# Substitutions in a nanobody modeled against a Nonomuraea anti-sigma regulatory factor

An aspartate on a helix, near a β-strand and a methionine-bearing loop, marked the site on the target, an anti-sigma regulatory factor (Ser/Thr protein kinase) from Nonomuraea. The binder was a 118-residue nanobody (VHH). All structures were computed, so every effect on binding is a prediction rather than a measurement.

Target sequence: MTWSFTRADARHLRRSLATHVAGRGLSGVRCAEFVLAVHEGVMNVVEHGGGAGRVRLWRARHLLCCEISDGGPGIPTQCLDRAGMPGPDGECGRGLWLMDQLTDTVTVTSGLQGTVIQISVRLPA

Starting nanobody: QVQLQESGGGLVQAGGSLRLSCAASGSIPSSDFMGWYRQAPGKEREFVAAISGGRMRIYADSVKGRFTISRDNAKNTVYLQMNSLKPEDTAVYYCAVIRLGGGGADYWGQGTQVTVSS

Modelled complex:
């Protein structure tokens, strides 16, 4: 399942994502947390990437997986030069921190060809 | 106060592998990242990879798929598995503790040399 998005789409994408996540085996608080984590990744792309991107959602055995990507300039140089990493109250970091807290794995790749964020949670057996 | 000790550098042929280790002495907040930067001769220091206490992993695009970062919280140690090494990976590799939301890395190791021959 794949969506393209811009800033204008973010609220609609969040609601659509909630429906599809619930249909794939998460419910209640866990569904809300996963949807929030993905939304933070989308906002990271909108605010620090190229302003547009793509979300892909799939299930792989016991994992629900989501990929958020853009073709923008990547994480801003100031973040990389100073910290290399986002923070909870910094210019670049709060969304990534929330993703880390609310999901089981997060992998970020960033460079001149854009940013890819991959998120997963373990599903109930 | 945090001190960082890198190990595992050396000389390797292109296509080979090395595993770097970084042991931290002292307490590192779980919200902080541990990671690796590198500096090749005549170039600015660049980010390589980092890992949080919560298992978030961040990679520079140039090393994605070849390098894997991991962390043993019980030993306060971070590892960088470097596979499919290229001559371009030749650099001094520095371990760092990176403060979340801060203005840069708070603590640095002394560096370990990685040399990849063609």
């Amino acid at each position: 399942m794949t969506w393209s998005f811009t800033r204008a789409d973010a609220r609609h994408l969040r609601r659509s994502l909630a429906t599809h996540v619930a249909g794939r085996g998460l419910s209640g608080v866990r569904c809300a947390e996963f949807v929030l984590a993905v939304h933070e990744g989308v906002m990271n792309v909108v605010e620090h990437g190229g302003g547009a991107g793509r979300v892909r959602l799939w299930r792989a055995r016991h994992l629900l997986c989501c990929e958020i990507s853009d073709g923008g300039p990547g994480i801003p140089t100031q973040c990389l030069d100073r910290a290399g990493m986002p923070g909870p109250d910094g210019e670049c970091g709060r969304g990534l921190w929330l993703m880390d807290q609310l999901t089981d794995t997060v992998t970020v790749t960033s460079g001149l060809q854009g940013t890819v964020i991959q998120i997963s949670v373990r599903l109930p057996a | 106060q945090v001190q960082l000790q890198e190990s595992g550098g050396g000389l390797v042929q292109a296509g080979g592998s090395l595993r770097l280790s970084c042991a931290a002495s002292g307490s590192i907040p779980s919200s902080d990242f541990m990671g690796w930067y590198r500096q090749a001769p005549g170039k600015e220091r660049e980010f390589v990879a980092a890992i949080s206490g919560g298992r978030m992993r961040i990679y520079a695009d140039s090393v994605k798929g070849r390098f894997t970062i991991s962390r043993d919280n019980a030993k306060n140690t971070v590892y960088l598995q470097m596979n499919s090494l290229k001559p371009e990976d030749t650099a001094v590799y520095y371990c760092a503790v990176i403060r979340l939301g801060g203005g840069g890395a708070d603590y640095w190791g002394q560096g370990t040399q990685v040399t990849v021959s063609s």

Numbering ran sequentially along each chain and followed no antibody scheme. In the starting design, which was the first lead, binder Arg57 and Tyr59 in CDR2 and framework Asp61 paired their backbones with the target strand from Val106 to Ser110. Binder Ser52 and Met56 engaged the helical aspartate, target Asp100, while binder Phe33, Phe47, Ala50 and Ile98 gathered around target Met85.

(1) When the binder carried p.Ser31Asn and p.Arg57Glu, its predicted affinity fell. In CDR1, Asn31 formed a hydrogen bond to target Trp97, which serine had only grazed. Glu57 retained the backbone bonds to target Val106 and Val108, and binder Tyr37 and Ile98 gained packing against target Asp81 and Leu80, respectively. These contacts did not explain the decline, although the charge reversal at position 57 may have contributed. The starting design remained the current lead.

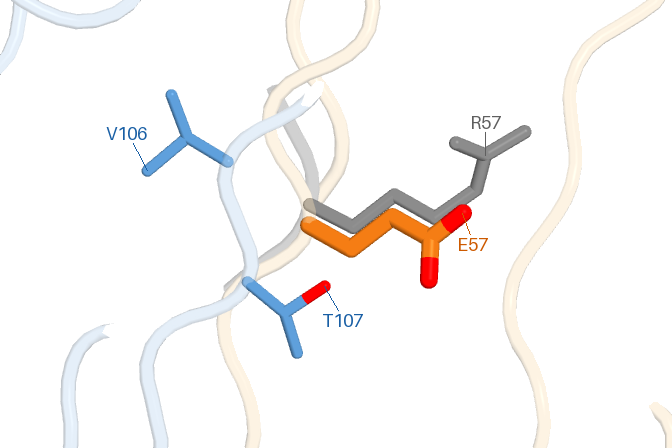
Binder p.Arg57Glu is shown with target Val106 and Thr107, with the old side chain in gray, the new one in orange and target residues in blue. Each close-up shows one of several predicted models, with close polar atoms joined by dashes; the discussion ignores those that don't recur across predictions.

(2) Under p.Arg57Lys, p.Tyr59Arg and p.Gly101Ser, modeled binding was severely impaired. In the current lead, Arg57 and Tyr59 paired with the target strand, Tyr59 also rested on target Thr107, and Gly101 in CDR3 brushed target Pro86 and Asp89. The mutant could not be placed reliably on the target, and the loss could not be assigned to any one substitution. None was kept.

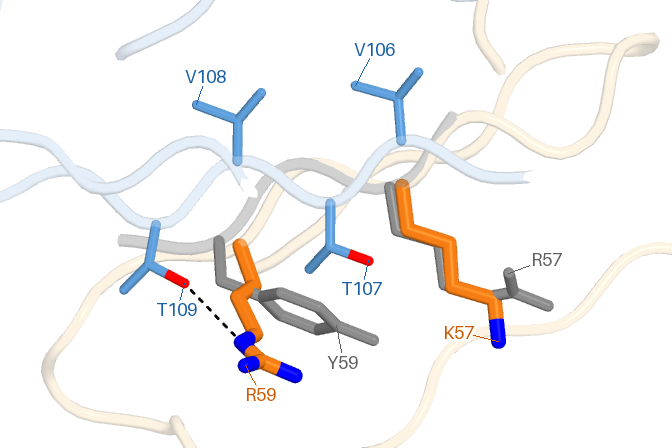
Binder p.Tyr59Arg and p.Arg57Lys are shown with target Val106, Thr107, Val108 and Thr109.

(3) On this prediction, p.Met56Phe with p.Gly104Asp made binding much weaker. Met56 had lain against target Leu96, Asp100 and Val106, between helix and strand, whereas Gly104 in CDR3 had only skimmed target Arg82 and Ala83. No dependable complex emerged, and the mutant was discarded. A rigid ring may fit that space less well than flexible methionine, though the added charge could also have mattered.

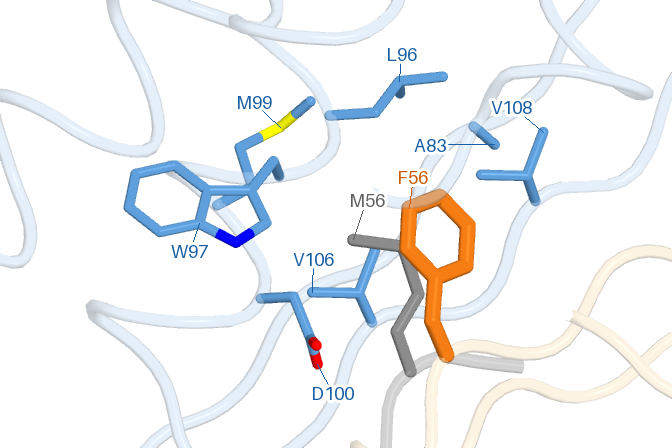
Binder p.Met56Phe is shown among target Ala83, Leu96, Trp97, Met99, Asp100, Val106 and Val108.

(4) Model output for p.Gly54Asn with p.Met56Val indicated impaired binding. Val56 still met target Asp100 and Val106, but lost methionine's packing against Leu96 and its backbone hydrogen bond to Asp100. The bond from binder Ser52 to that aspartate also disappeared. Asn54 added only faint contact with target Trp97 and Gln101 to glycine's light touch on Asp100. Short, branched valine probably filled the space poorly, although it was not tested alone. The current lead stood.

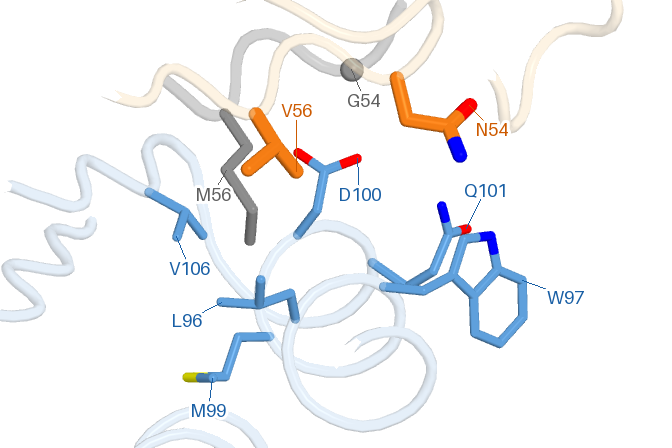
Binder p.Met56Val and p.Gly54Asn appear with target Leu96, Trp97, Met99, Asp100, Gln101 and Val106.

(5) The p.Gly54Met, p.Arg55Met and p.Tyr59Asn substitutions greatly compromised predicted affinity. In the current lead, Gly54 and Arg55 lay loosely by target Asp100, with Arg55 also near target Asp104 and Val106, and Tyr59 sat on the strand. The mutant had no trustworthy binding position and was dropped. Removing a positive charge near two aspartates and removing the ring from target Thr107 were both plausible causes.

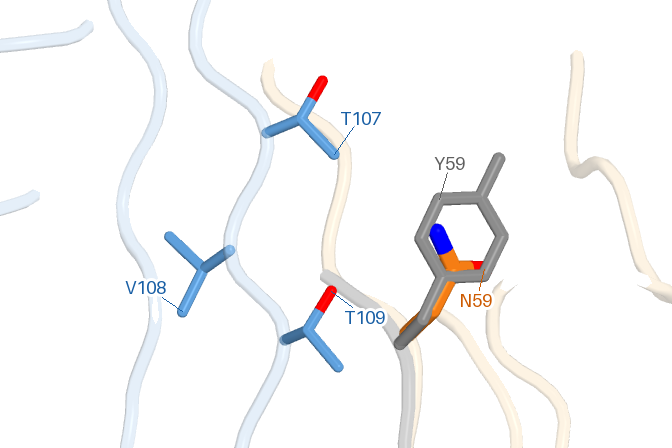
Binder p.Tyr59Asn is overlaid on the earlier design's pose, with target Thr107, Val108 and Thr109.

(6) Given p.Tyr59Pro alone, the model expected sharply diminished binding. Tyr59 had covered target Thr107 and formed backbone hydrogen bonds with target Val108 and Ser110, whereas the mutant's placement was uncertain. Proline lacks an amide hydrogen and constrains the backbone, so it probably disrupted strand pairing as well as removing the aromatic packing. Tyrosine was retained.

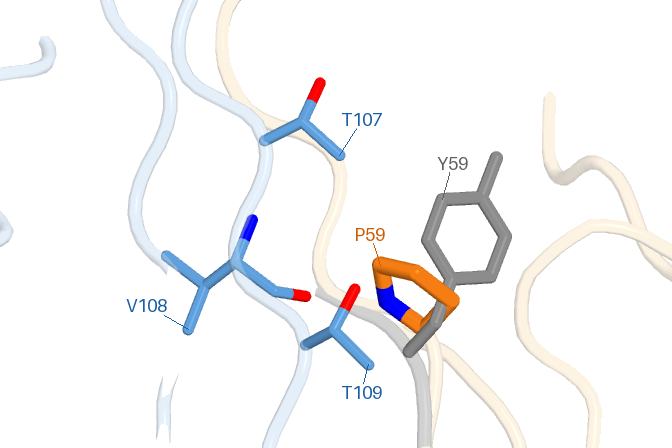
Binder p.Tyr59Pro is overlaid on the earlier design's pose, beside target Thr107, Val108 and Thr109.

(7) When the binder carried p.Tyr59Ile and p.Ala105Val, its computed affinity fell. Ala105 in CDR3 had made no consistent target contact, and the mutant gave no reliable structure for comparison. Isoleucine suits β-strands and can form the backbone bonds that tyrosine made, so the decline hinted that the ring against target Thr107 also mattered. The effects of the pair were not separated, and the current lead was unchanged.

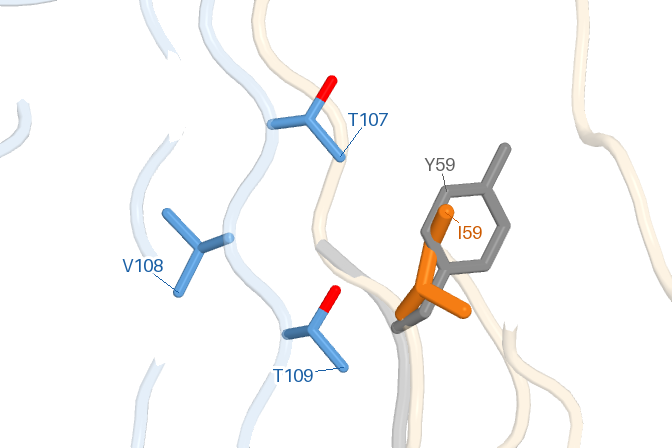
Binder p.Tyr59Ile is shown with target Thr107, Val108 and Thr109.

(8) Under p.Phe33Leu and p.Gly103Ser, predicted binding was improved. In CDR1, Leu33 only grazed target Met85, against which phenylalanine had packed. In CDR3, Ser103 lost glycine's slight contact with target Arg82. The binder shifted, however, and its framework Phe47 gained a backbone hydrogen bond with target Ala83. The benefit may have come from this repositioning, since the substituted residues' own contacts did not account for it. The double mutant became the current lead.

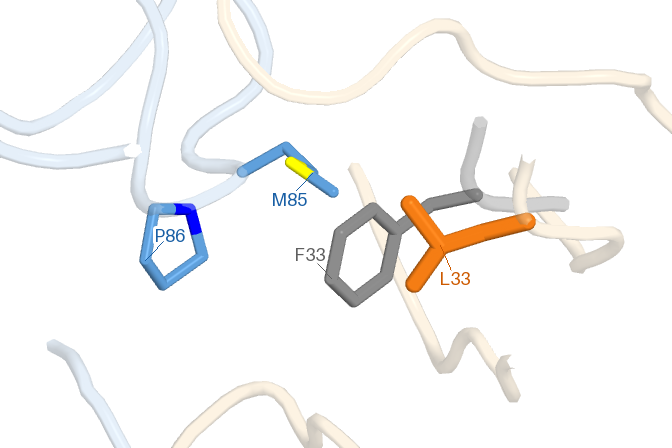
Binder p.Phe33Leu is shown with target Met85 and Pro86.

(9) On this prediction, p.Gly54Leu, p.Ser103Gly and p.Gly104Arg left binding about the same. Leu54 packed against target Asp100 and Gly103 formed a backbone bond with target Gly84, both from positions that had lacked steady contact. Arg104 brushed target Ala83 and Met85, where glycine had brushed Asp81. The binder moved again, bringing its Tyr37 onto target Asp81 and its Ile58 onto target Leu80, but its Phe47 lost the bond to target Ala83 and the packing against Gly84 and Met85. Gains and losses apparently canceled, and the mutant was not adopted.

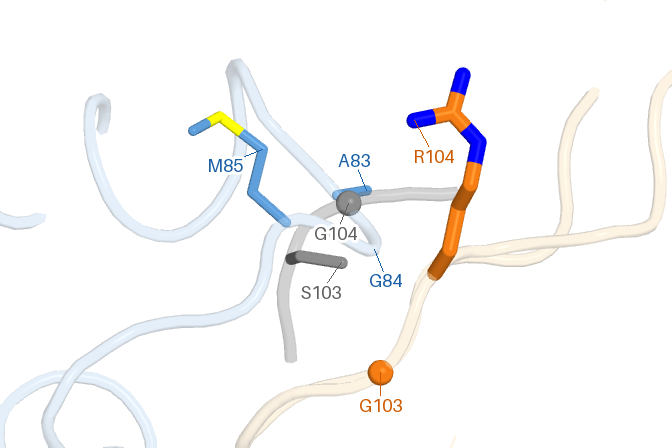
Binder p.Gly104Arg and p.Ser103Gly are shown with target Ala83, Gly84 and Met85, with the old binder overlaid on the new pose.

(10) Model output for p.Arg55Trp indicated severely impaired binding. In the current lead, Arg55 shared a backbone hydrogen bond with target Val106. Trp55 made only glancing contact with target Asp100, Asp104, Thr105 and Val106, and binder Phe47 lost its bond to target Ala83. A bulky, neutral ring seemed a poor replacement for a flexible, positive side chain beside this acidic patch. Arginine was kept.

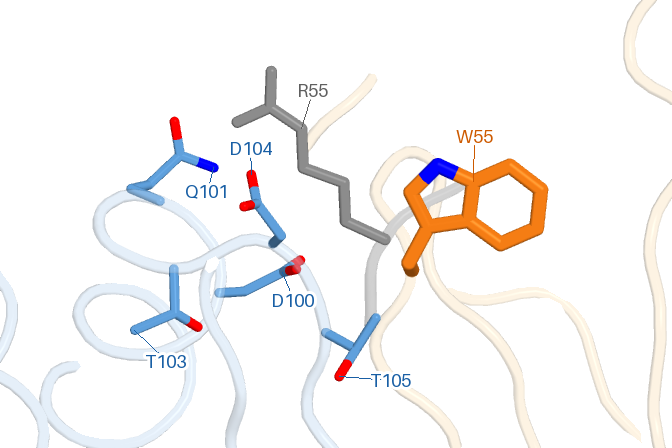
Binder p.Arg55Trp appears with target Asp100, Gln101, Thr103, Asp104 and Thr105.

(11) The p.Gly54Leu, p.Gly101Phe and p.Ala105Val substitutions boosted predicted affinity. Binder position 101 exchanged glycine's backbone bond with target Gly87 for phenylalanine packing against target Gly93, Arg94 and Trp97. A helical glycine leaves room for a ring, and the neighboring tryptophan offers an aromatic surface. Leu54 reached target Asp100, which glycine had not steadily contacted, while position 105 remained without a stable partner. The added packing on the helix was a likely explanation, although no substitution was isolated. All three passed into the current lead.

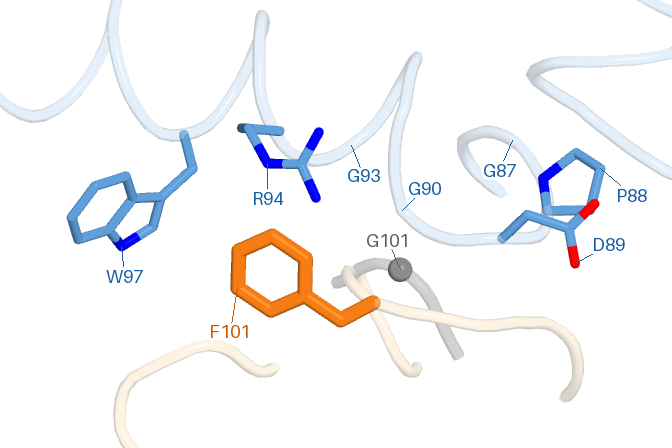
Binder p.Gly101Phe is shown with target Gly87, Pro88, Asp89, Gly90, Gly93, Arg94 and Trp97.

(12) Given p.Arg55Asn, the model expected greatly diminished binding. In the current lead, Arg55 bonded through its backbone to target Asp100 and lay against target Asp104. The mutant could not be positioned with confidence and was set aside. Asparagine is polar but short and uncharged, which suggested that the site needed arginine's reach, its charge or both.

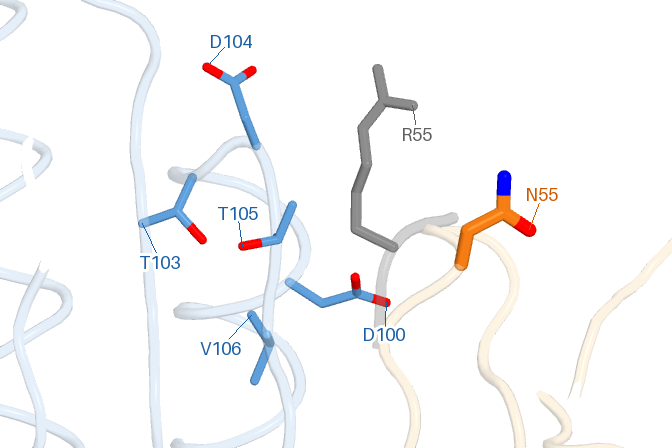
Binder p.Arg55Asn is overlaid on the earlier design's pose, with target Asp100, Thr103, Asp104, Thr105 and Val106.

(13) When the binder carried p.Val105Thr, its predicted affinity fell steeply. Val105 had no persistent target contact and the mutant yielded no reliable complex, so contacts did not explain the result. Threonine resembles valine in shape but replaces a methyl with a hydroxyl, which might have disturbed nonpolar packing that supported CDR3. Valine stayed.

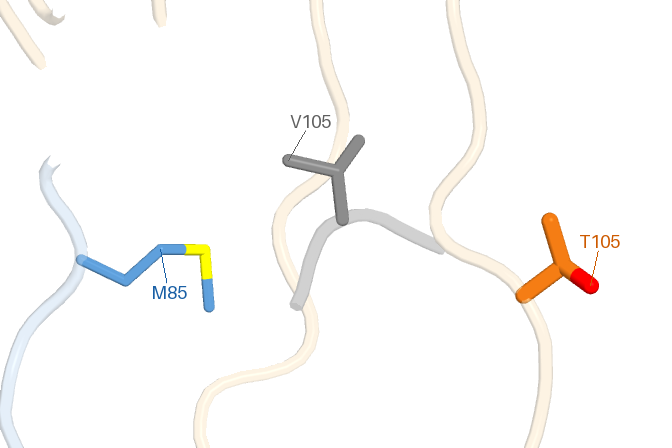
Binder p.Val105Thr is overlaid on the earlier design's pose, with target Met85.

(14) Under p.Arg55Asp, modeled binding was severely impaired. Arginine had engaged target Asp100 and Asp104, but no credible arrangement was found for the mutant. Repulsion between carboxylates was plausible, although neutral replacements had also fared badly, pointing to the loss of arginine itself. The current lead was retained.

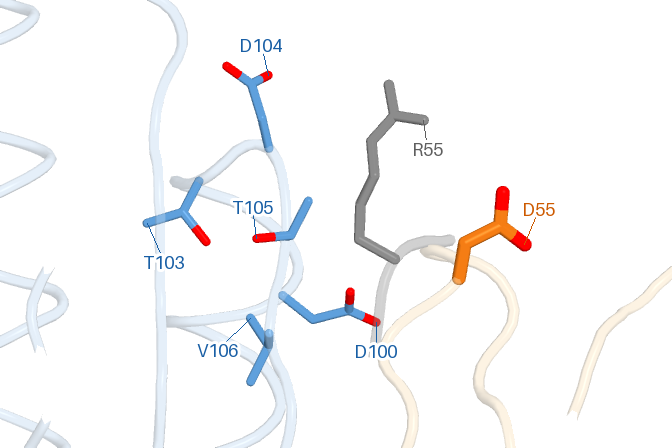
Binder p.Arg55Asp is overlaid on the earlier design's pose, beside target Asp100, Thr103, Asp104, Thr105 and Val106.

(15) On this prediction, p.Arg55Asp with p.Phe101Trp made binding much weaker. The complex was too uncertain to show whether tryptophan could take over phenylalanine's place against target Gly93, Arg94 and Trp97. Because p.Arg55Asp alone had caused a large predicted loss, this mutant said little about the larger ring. Neither substitution was carried forward.

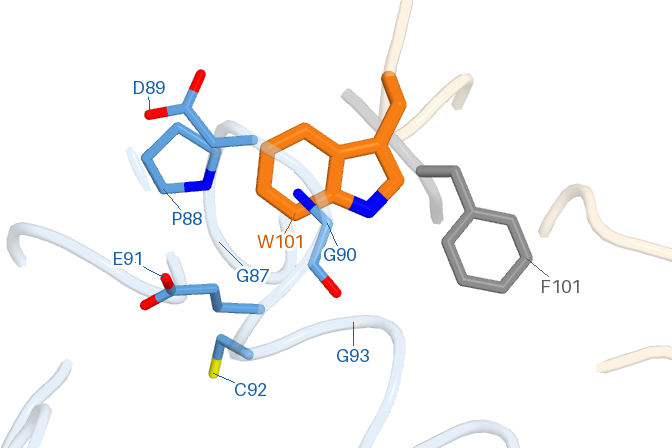
Binder p.Phe101Trp is overlaid on the earlier design's pose, with target Gly87, Pro88, Asp89, Gly90, Glu91, Cys92 and Gly93.

(16) Model output for p.Ser103Gly, a return to the starting residue, indicated improved binding. Locally, a faint contact with target Met85 merely gave way to one with Pro86. Elsewhere, binder Leu33 gained packing against target Leu80, and binder Tyr37 bonded to the backbone of target Asp81 and lay against Arg82. Glycine's flexibility may have let CDR3 relax and the binder settle onto the target loop. This mutant became the current lead.

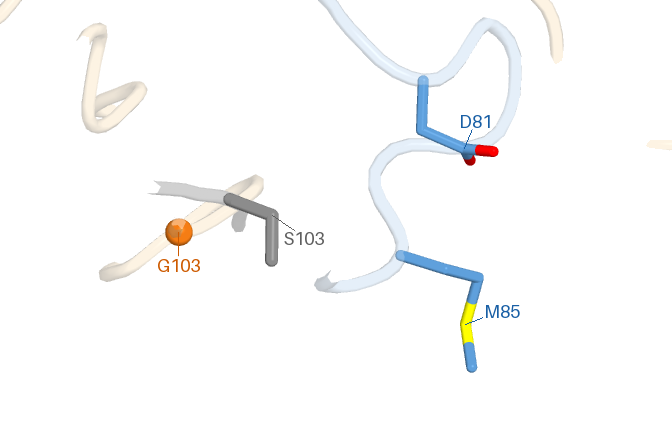
Binder p.Ser103Gly is shown with target Asp81 and Met85.

(17) The p.Arg55Gly and p.Gly102Arg substitutions greatly compromised predicted affinity. In the current lead, the Arg55 side chain bonded to the backbone of target Asp100 and Thr103 and rested on Asp104, while binder Gly102 skimmed target Gly87 and Gly90. The mutant had no dependable placement and was rejected. The loss agreed with the other replacements of Arg55, though crowding at position 102 could not be excluded.

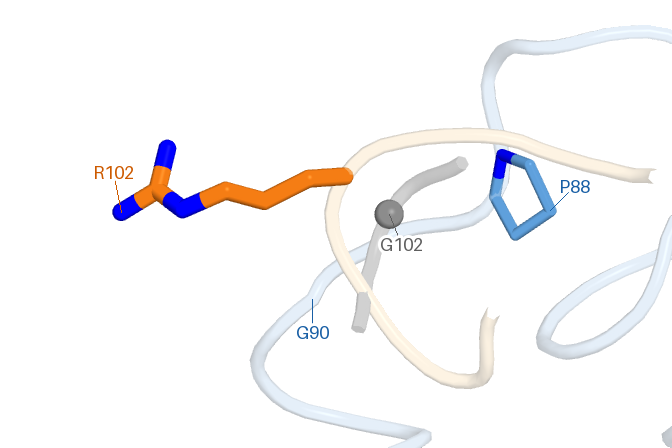
Binder p.Gly102Arg is overlaid on the earlier design's pose, with target Pro88 and Gly90.

The best design overall was mutant 16, which differed from the start by p.Phe33Leu, p.Gly54Leu, p.Gly101Phe and p.Ala105Val. Its predicted binding was far better than that of the starting design, and its interface was modeled with moderate confidence.

Final nanobody: QVQLQESGGGLVQAGGSLRLSCAASGSIPSSDLMGWYRQAPGKEREFVAAISGLRMRIYADSVKGRFTISRDNAKNTVYLQMNSLKPEDTAVYYCAVIRLFGGGVDYWGQGTQVTVSS

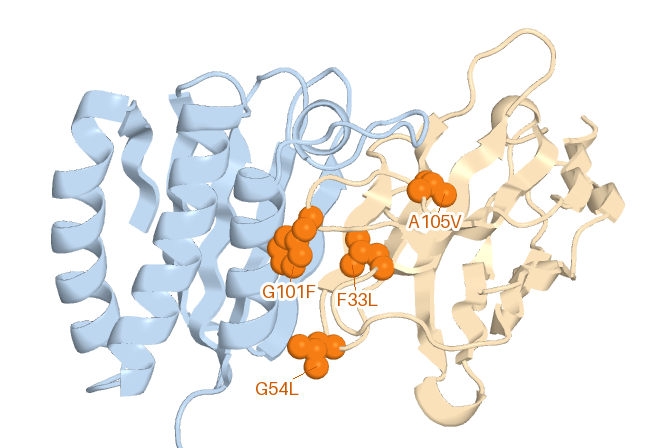
The whole final complex is shown with the target in pale blue, the binder in pale orange and the side chains that differ from the start as orange spheres.

The predictions favored a binder whose residues 57, 59 and 61 paired backbones with the target strand from Val106 to Ser110, with tyrosine at 59 covering target Thr107. Around target Asp100 and Asp104, they favored a hydrogen-bonding serine at binder position 52 and, most clearly, a long, positive arginine at 55, with flexible methionine at 56 reaching target Leu96. Leucine at binder position 54 and phenylalanine at 101 added nonpolar packing along the helix, although their benefit was seen only in combination with each other and p.Ala105Val.

On the target loop from Leu80 to Gly84, the favored arrangement used binder Leu33, Tyr37, Phe47, Val105 and Trp108, with glycine at 103 apparently easing the fit. The predictions argued directly against tryptophan, asparagine or aspartate at binder position 55, proline at 59 and polar threonine at 105. On the weaker evidence of combined substitutions, they also disfavored replacing Met56 or Arg57, or giving up the aromatic ring at 59.